# Designing a nanobody against HigA

The target is the addiction module antidote protein HigA from Corynebacterium.

Target sequence: MPAADHPVPRHPGRILLEDYLIPMRLSQYDAAKRLYAPESTVNGMVAGTEKLTWSLAKRMSAVFGKTPKFWMESQRAWDKWQLEQSGDLPAV

Starting nanobody, numbered sequentially like the target: QVQLQESGGGLVQAGGSLTLSCAVSGLTSSIDSVGWFRQAPGKEREFVAAIIFIIDLTYYTDSVKGRFTISRDNAKNTVFLQMNSLKPEDTAVYYCAARSEDPDGPFWYPDGYDYWGQGTQVTVSS

Computed backbone of the complex, before any changes:
Amino acid sequence: MPAADHPVPRHPGRILLEDYLIPMRLSQYDAAKRLYAPESTVNGMVAGTEKLTWSLAKRMSAVFGKTPKFWMESQRAWDKWQLEQSGDLPAV
Amino acid sequence: QVQLQESGGGLVQAGGSLTLSCAVSGLTSSIDSVGWFRQAPGKEREFVAAIIFIIDLTYYTDSVKGRFTISRDNAKNTVFLQMNSLKPEDTAVYYCAARSEDPDGPFWYPDGYDYWGQGTQVTVSS
Repeated sequence: MPAADHPVPRHPGRILLEDYLIPMRLSQYDAAKRLYAPESTVNGMVAGTEKLTWSLAKRMSAVFGKTPKFWMESQRAWDKWQLEQSGDLPAV
Repeated sequence: QVQLQESGGGLVQAGGSLTLSCAVSGLTSSIDSVGWFRQAPGKEREFVAAIIFIIDLTYYTDSVKGRFTISRDNAKNTVFLQMNSLKPEDTAVYYCAARSEDPDGPFWYPDGYDYWGQGTQVTVSS
């Protein structure tokens, strides 16, 4: 079951894994084939180390659903949360 | 407000070819992709092929790869399914379907498609 409504945002690769690949019993290799992407790119997305591009967001939207904006917003929320955890907010 | 009409079905002997057409009309600017599905008697509709406009890519179910080709015209109002090396197991009603720019699911799930044609029968005799 995908995690919904929790305070920590999910990397778009975690959303892909939890909401799509696991329920559909698709491997990361299967996902890469459908996305026309290297398997290493999908592995990195799932691990949270690969940054989502607009090109890949469009393919994720086309293949799995939602909008490219939904996927990109997930990346932006993850980046913001990570920045907040690192203490890189400006001093006042 | 989008309408789809299939044509080109018929009876063909095994090993033969048919080309199906899907005429798309109405508010076509809202359509992200067109898919072909087929339904044999007593079975669920199954995915055959899709063309996704925004990424300009095509997809096929494994059983038709190398035999079927999906394409569209330059005006982008007609989608074709060229079916070669037809087999009796390809016998089905073939439907074209279109889905919006905000799809509810993967392109191979029928539930993600908002608009459907009426279907065209393809019968492949042995």

Every structure and outcome here is a computational prediction, and none has been measured in an assay.

## 1. I52→W/Y59→V

With I52→W/Y59→V, the predicted interface is far less stable. Both positions lie in CDR2, where I52 rests against target A62, and Y59 lies along target R34 and Y36 while hydrogen bonding to the R34 backbone. Tryptophan adds considerable bulk, and valine offers neither the ring nor the hydroxyl. The mutant has no reliable pose, and either replacement could be responsible. The starting design remains the template.

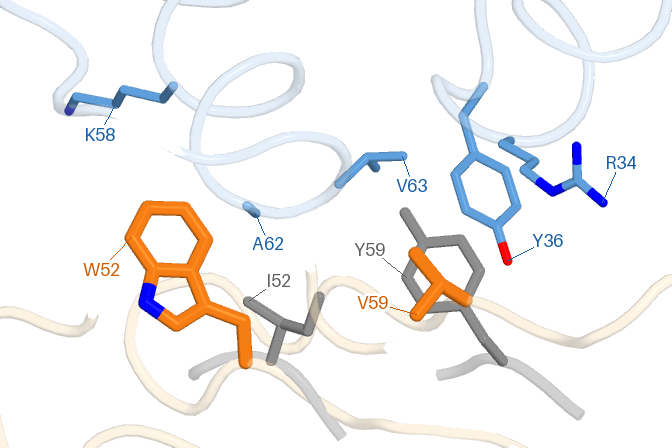
I52→W/Y59→V near target R34, Y36 and A62, with old side chains in gray, new ones in orange and target residues in blue. Only one of the repeated predictions is pictured each time, with dashes for its possible hydrogen bonds; the text goes by what most predictions agree on, which may be fewer bonds.

## 2. I54→D/P106→L

Benchmarked against the template, I54→D/P106→L ranks far lower for predicted binding. In CDR2, I54 packs against target K58, while P106 in CDR3 touches target M24 and F64. Aspartate might pair with a lysine, but it gives up the hydrophobic surface of isoleucine. Leucine keeps a nonpolar surface but loses proline's restraint on the backbone. No dependable pose emerges to tell these effects apart.

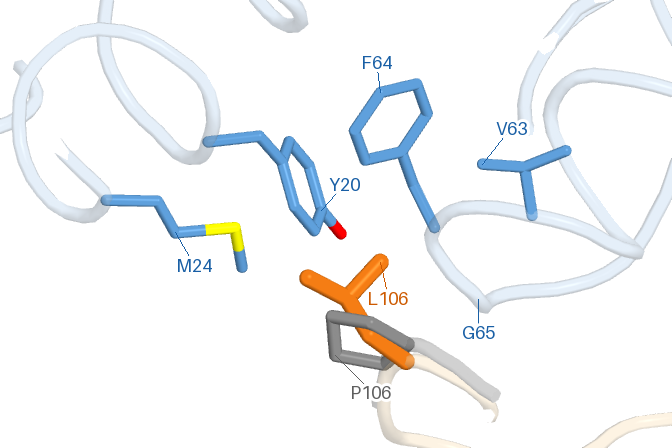
P106→L near target M24, V63 and F64, with the mutant laid onto the template's pose.

## 3. Y59→W/F107→V

When Y59→W/F107→V goes into the binder, predicted affinity falls steeply. F107 in CDR3 ordinarily packs against target V63 and shares a backbone hydrogen bond with it. Valine retains the backbone groups but has much less surface to offer, while tryptophan at 59 exchanges the tyrosine hydroxyl for a wider ring system. The mutant cannot be placed with confidence, so neither explanation is established.

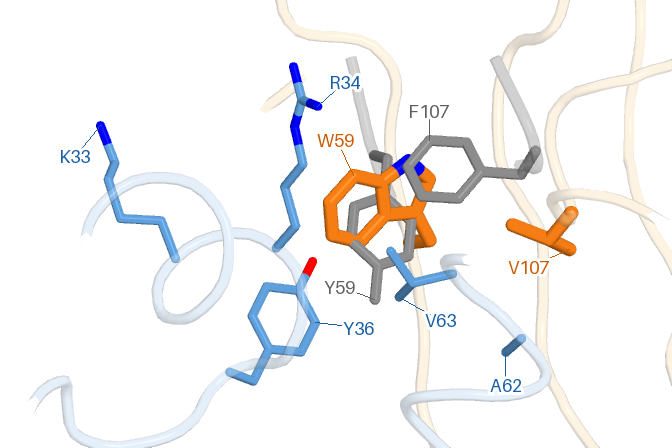
Y59→W/F107→V near target R34, Y36 and V63.

## 4. D32→N/E101→D

For the modelled complex, D32→N/E101→D is an affinity-enhancing change. Position 32 in CDR1 loses its negative charge and has no steady target contact before or after. In CDR3, E101 grazes target K66 and T67, and the shorter aspartate grazes these and S61. Such faint contacts do not explain the gain. Both replacements carry forward in the new template.

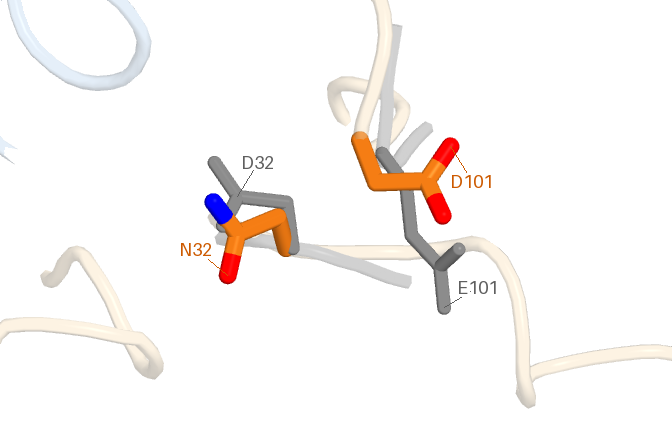
D32→N/E101→D, with no target residue close enough to draw.

## 5. P103→S

After P103→S, the predicted interface is about as stable as before. Serine keeps this CDR3 position's backbone hydrogen bond to target K66 but loses proline's packing against target G65. Binder D102 also lets go of target T67. Meanwhile, binder D104 gains a hydrogen bond to target Y20 and packs against K66, forming a salt bridge with it. These gains plausibly offset the losses, and the template keeps proline.

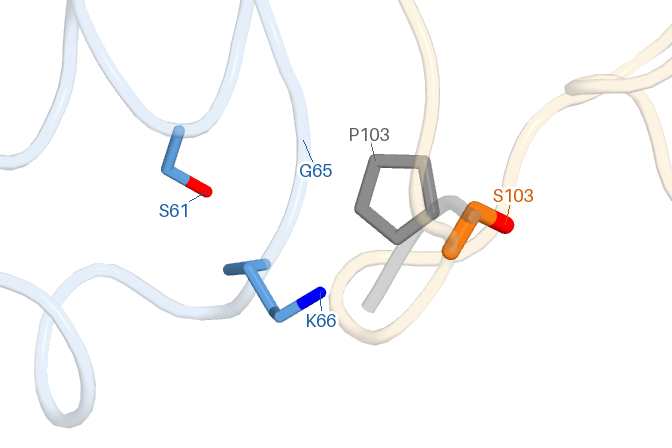
P103→S near target S61, G65 and K66.

## 6. R99→K

Compared with the template, R99→K ranks far lower for predicted binding. R99 in CDR3 donates a hydrogen bond to the backbone of target A62, whereas lysine finds no steady contact. The positive charge is preserved, so the position appears to need arginine's reach and the hydrogen-bonding geometry of its guanidinium group.

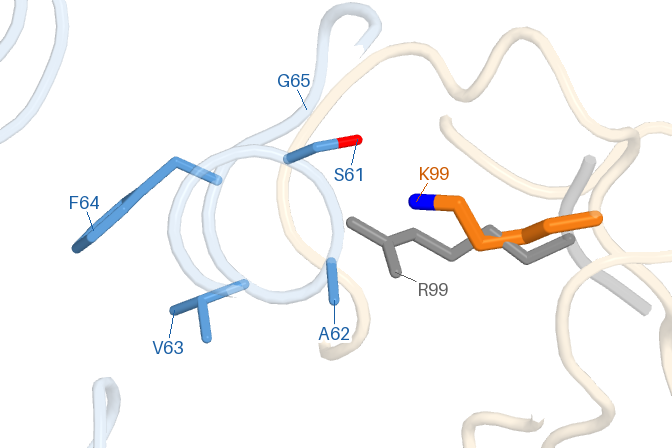
R99→K near target A62, V63 and G65.

## 7. G105→M

Putting G105→M into the binder sharply lowers predicted affinity. Glycine at this CDR3 position only brushes target F64 and G65, and methionine does no more despite its long side chain. The contacts do not account for the loss. One possibility is that the loop needs a backbone conformation that glycine adopts more easily than other residues.

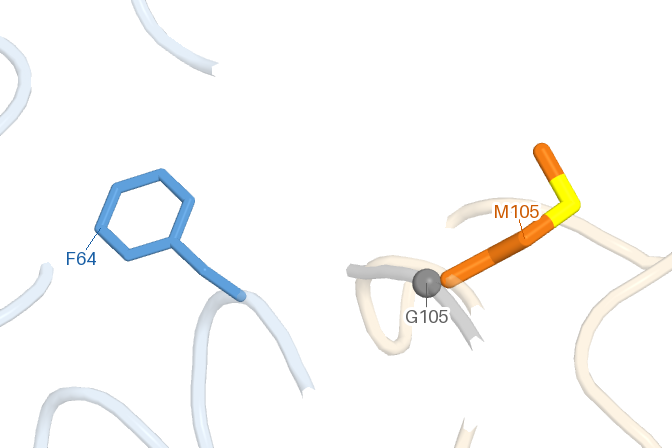
G105→M beside target F64.

## 8. D102→I/G105→I

In the computed complex, D102→I/G105→I is an affinity-reducing change. Position 102 shifts its packing from target T67 to G65, and I105 only grazes target F64. Binder P103 loses both its contact with G65 and its backbone hydrogen bond to target K66, and binder I54 comes away from target K58. A new salt bridge from binder D104 to K66 apparently fails to compensate. The two branched side chains may reshape CDR3, though their separate effects are unknown.

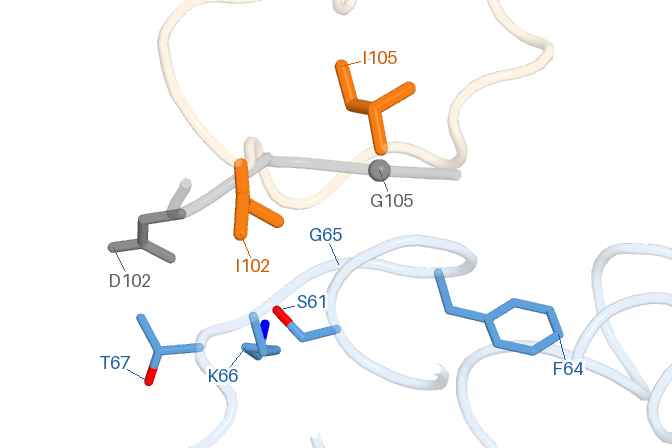
D102→I/G105→I near target F64, G65, K66 and T67.

## 9. L57→A/D104→E

With L57→A/D104→E, the predicted interface is more stable. Alanine at 57 in CDR2 still packs against target Y36, so that contact does not require leucine's bulk. Position 104 in CDR3 stays acidic and has no steady target contact in either form. The contacts leave the source of the improvement unclear, and both replacements join the template.

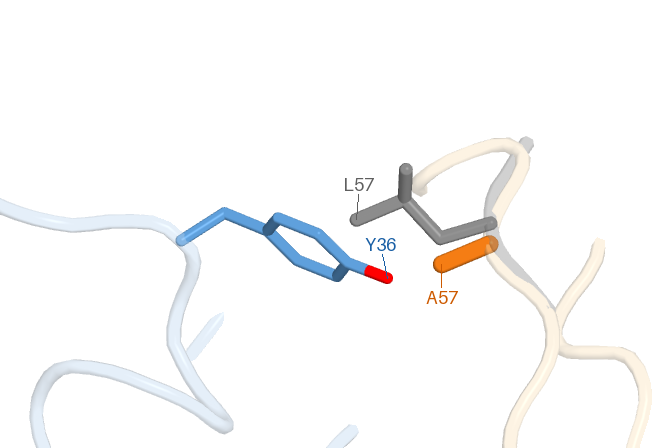
L57→A beside target Y36.

## 10. P103→S

Benchmarked against the updated template, P103→S ranks lower for predicted binding. Proline here packs against both target G65 and K66, and serine preserves only the backbone hydrogen bond to K66. Binder D102 again loses target T67. Binder E104 gains a salt bridge to K66, but without the extra packing and Y20 hydrogen bond that D104 gains in mutant 5. That smaller compensation may explain why the same replacement is costly in this background.

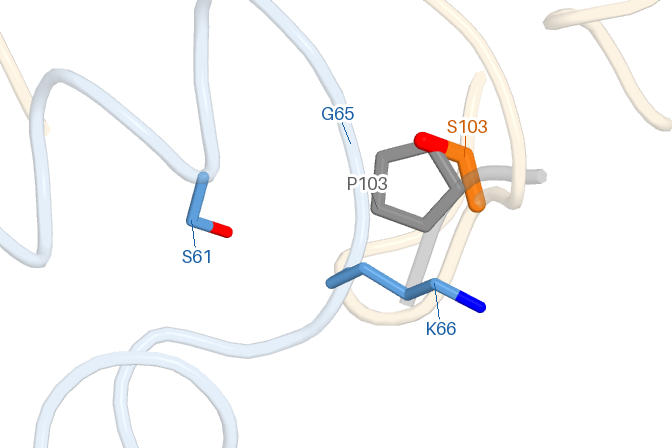
P103→S near target S61, G65 and K66.

## 11. R99→K/P103→S

When R99→K/P103→S goes into the binder, predicted affinity drops steeply. K99 merely skims target A62 and G65, without arginine's hydrogen bond. The contacts around S103 change as in mutant 10, including the salt bridge between binder E104 and target K66. The loss is larger than with serine alone, which points to the lysine and agrees with mutant 6.

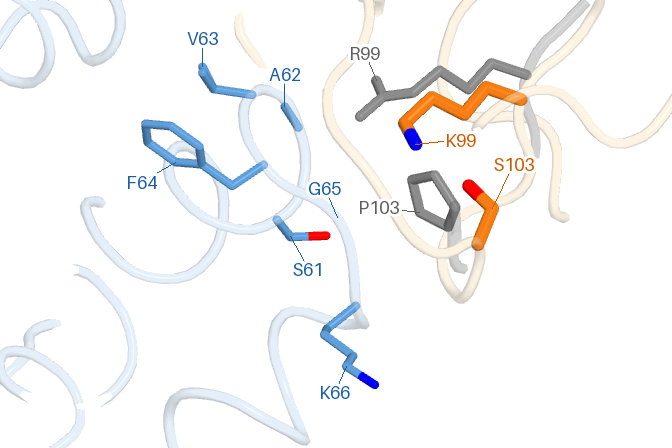
R99→K/P103→S near target A62, G65 and K66.

## 12. I52→Y

For the modelled complex, I52→Y is a strongly affinity-reducing change. Tyrosine still packs against target A62, but the neighbouring binder residue I55 no longer does. The ring may crowd a spot where two aliphatic side chains fit together around a small alanine. This would also fit the result with tryptophan in mutant 1, although that mutant carries a second replacement.

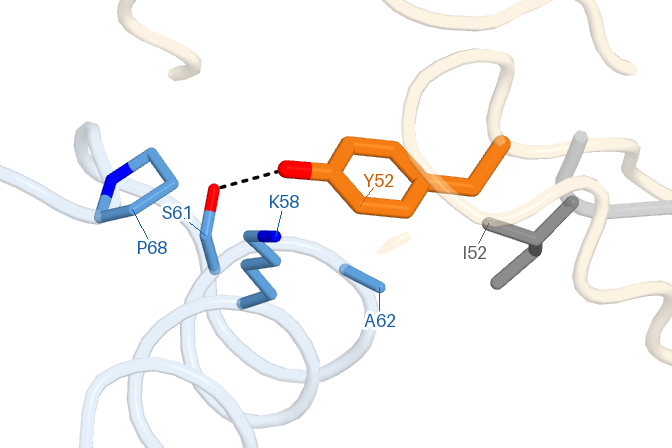
I52→Y near target K58, S61 and A62.

## 13. P103→N

After P103→N, the predicted interface is far less stable. Like serine, asparagine holds the backbone hydrogen bond to target K66 while losing the packing against G65 and K66, and binder D102 separates from target T67. This time no salt bridge forms in return. The backbone bond alone seems insufficient, and proline's ring probably contributes both surface and loop shape.

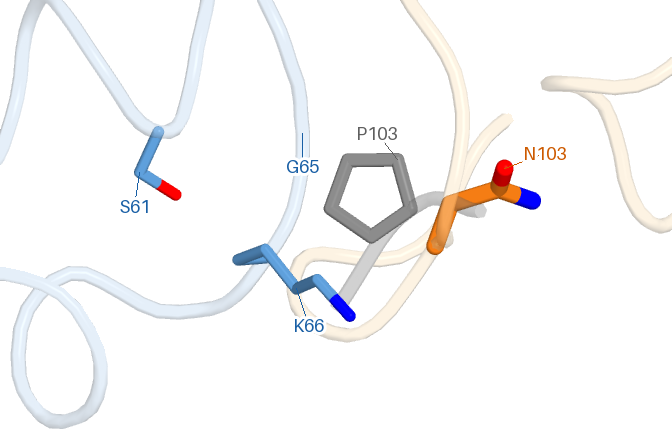
P103→N near target S61, G65 and K66.

## 14. I54→V/R99→K

Against the template, I54→V/R99→K ranks far lower for predicted binding. Valine is one carbon smaller than isoleucine and only grazes target K58 and A62, where I54 packs against K58. K99 again lacks the hydrogen bond to the A62 backbone. Since lysine alone causes a large loss in mutant 6, the cost of the valine cannot be judged.

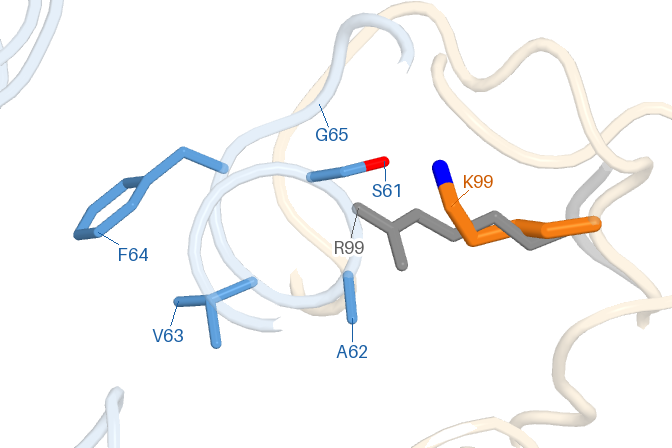
R99→K near target A62, V63 and G65.

## 15. S100→R/P103→S

With S100→R/P103→S in the binder, predicted affinity roughly holds. Position 100 in CDR3 has no steady target contact as serine or arginine. S103 repeats the pattern of mutant 10: its backbone bond stays, its packing goes, binder D102 leaves target T67, and binder E104 pairs with target K66. Because P103→S alone ranks below this template, R100 may recover some ground, though no contact shows how. Neither replacement carries forward.

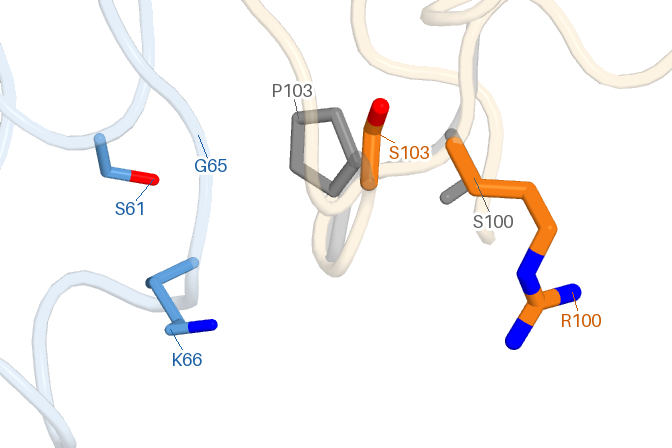
S100→R/P103→S near target S61, G65 and K66.

## 16. Y59→L/D101→E

In the computed complex, Y59→L/D101→E is a strongly affinity-reducing change. Leucine still packs against target R34 and Y36 but has no hydroxyl to bond to the R34 backbone. E101, which reverses part of mutant 4, brushes target S61 and no longer K66 or T67. Binder K65 also comes close to target K33, bringing like charges together. The missing hydrogen bond is a plausible cause, but it is not tested in isolation.

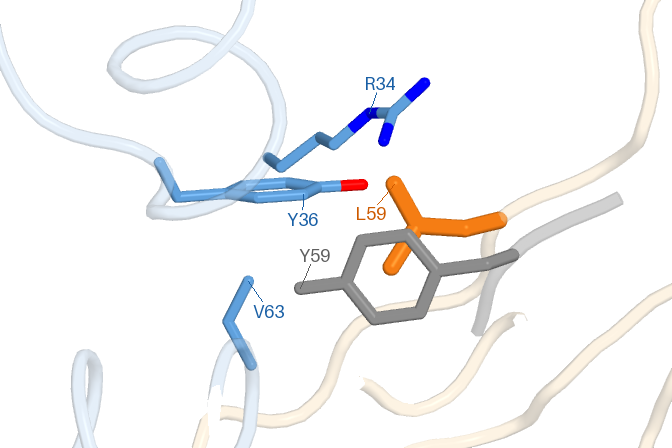
Y59→L near target R34, Y36 and V63.

## 17. P106→D

With P106→D, the predicted interface is far less stable. P106 packs against target M24, and aspartate puts a charge beside that nonpolar side chain. No reliable pose results. Mutant 2 also loses its pose with a nonpolar leucine here, albeit alongside another replacement, so proline's rigidity may matter as well as its hydrophobic surface.

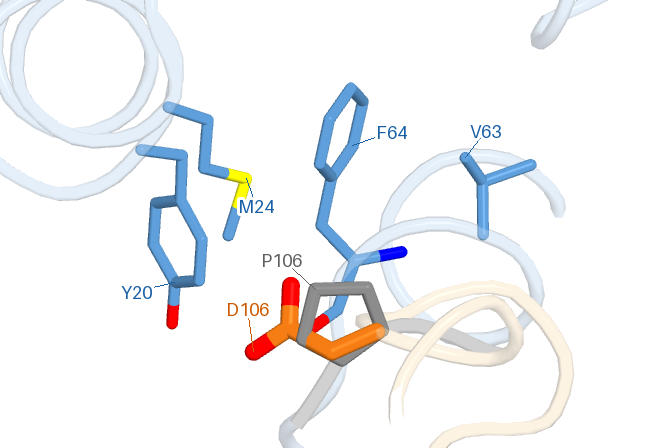
P106→D near target Y20, M24 and F64, with the mutant laid onto the template's pose.

## 18. S33→A

Benchmarked against the template, S33→A ranks higher for predicted binding. Neither serine nor alanine at this CDR1 position makes steady contact with the target. Removing the hydroxyl may help the binder's own loops settle, but the interface offers no direct explanation. The replacement is kept.

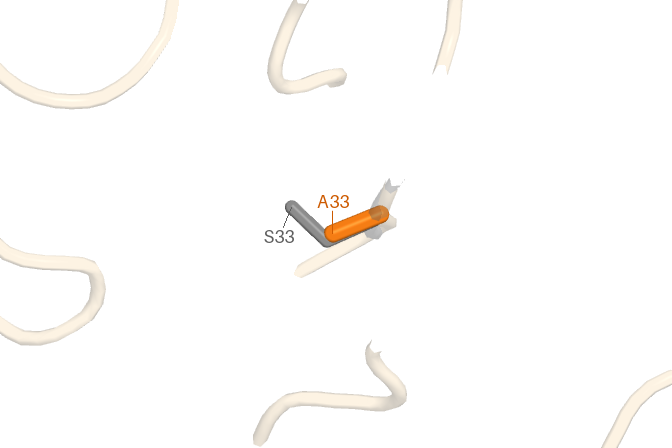
S33→A, with no target residue close enough to draw.

## The best design and what HigA favors

Mutant 18 is the best design overall, carrying D32→N/S33→A/L57→A/E101→D/D104→E. It has a confidently modelled interface and ranks far above the starting nanobody for predicted binding.

Final sequence: QVQLQESGGGLVQAGGSLTLSCAVSGLTSSINAVGWFRQAPGKEREFVAAIIFIIDATYYTDSVKGRFTISRDNAKNTVFLQMNSLKPEDTAVYYCAARSDDPEGPFWYPDGYDYWGQGTQVTVSS

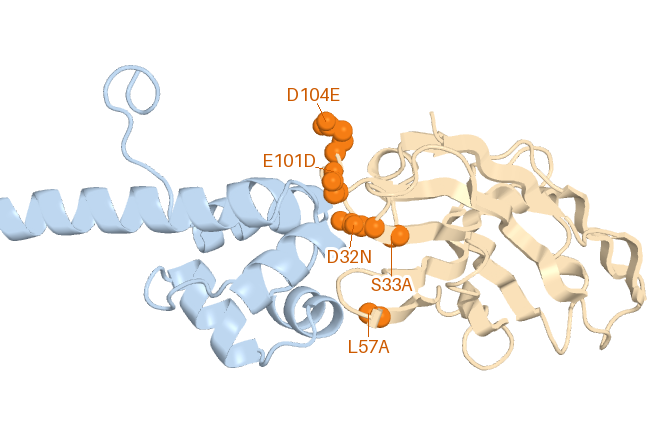
The whole final complex, with the target in pale blue, the binder in pale orange and side chains that differ from the start as orange spheres.

The predictions favor a binder that combines close packing with hydrogen bonds to the target's backbone. In CDR2, that means aliphatic I52, I54 and I55 against the helix bearing target K58, R59 and A62. Alanine suffices at binder position 57 beside target Y36, while tyrosine at 59 supplies both a ring for packing and a hydrogen bond to the backbone of target R34.

In CDR3, they favor arginine at 99 to reach the target A62 backbone, glycine at 105, and prolines at 103 and 106 against target G65, K66 and M24. Binder D102 rests on target T67, and F107 packs against and hydrogen bonds to target V63. Binder W108 covers target L26, R34, V63 and F64, although no mutant tests it.

The replacements to avoid are an aromatic ring at binder position 52, lysine at 99, a large side chain at 105, asparagine at 103 and aspartate at 106. Serine at 103 at best breaks even, despite the salt bridge that accompanies it. The predicted gains come from modest replacements at the edge of the interface or away from it, with the central contacts left in place.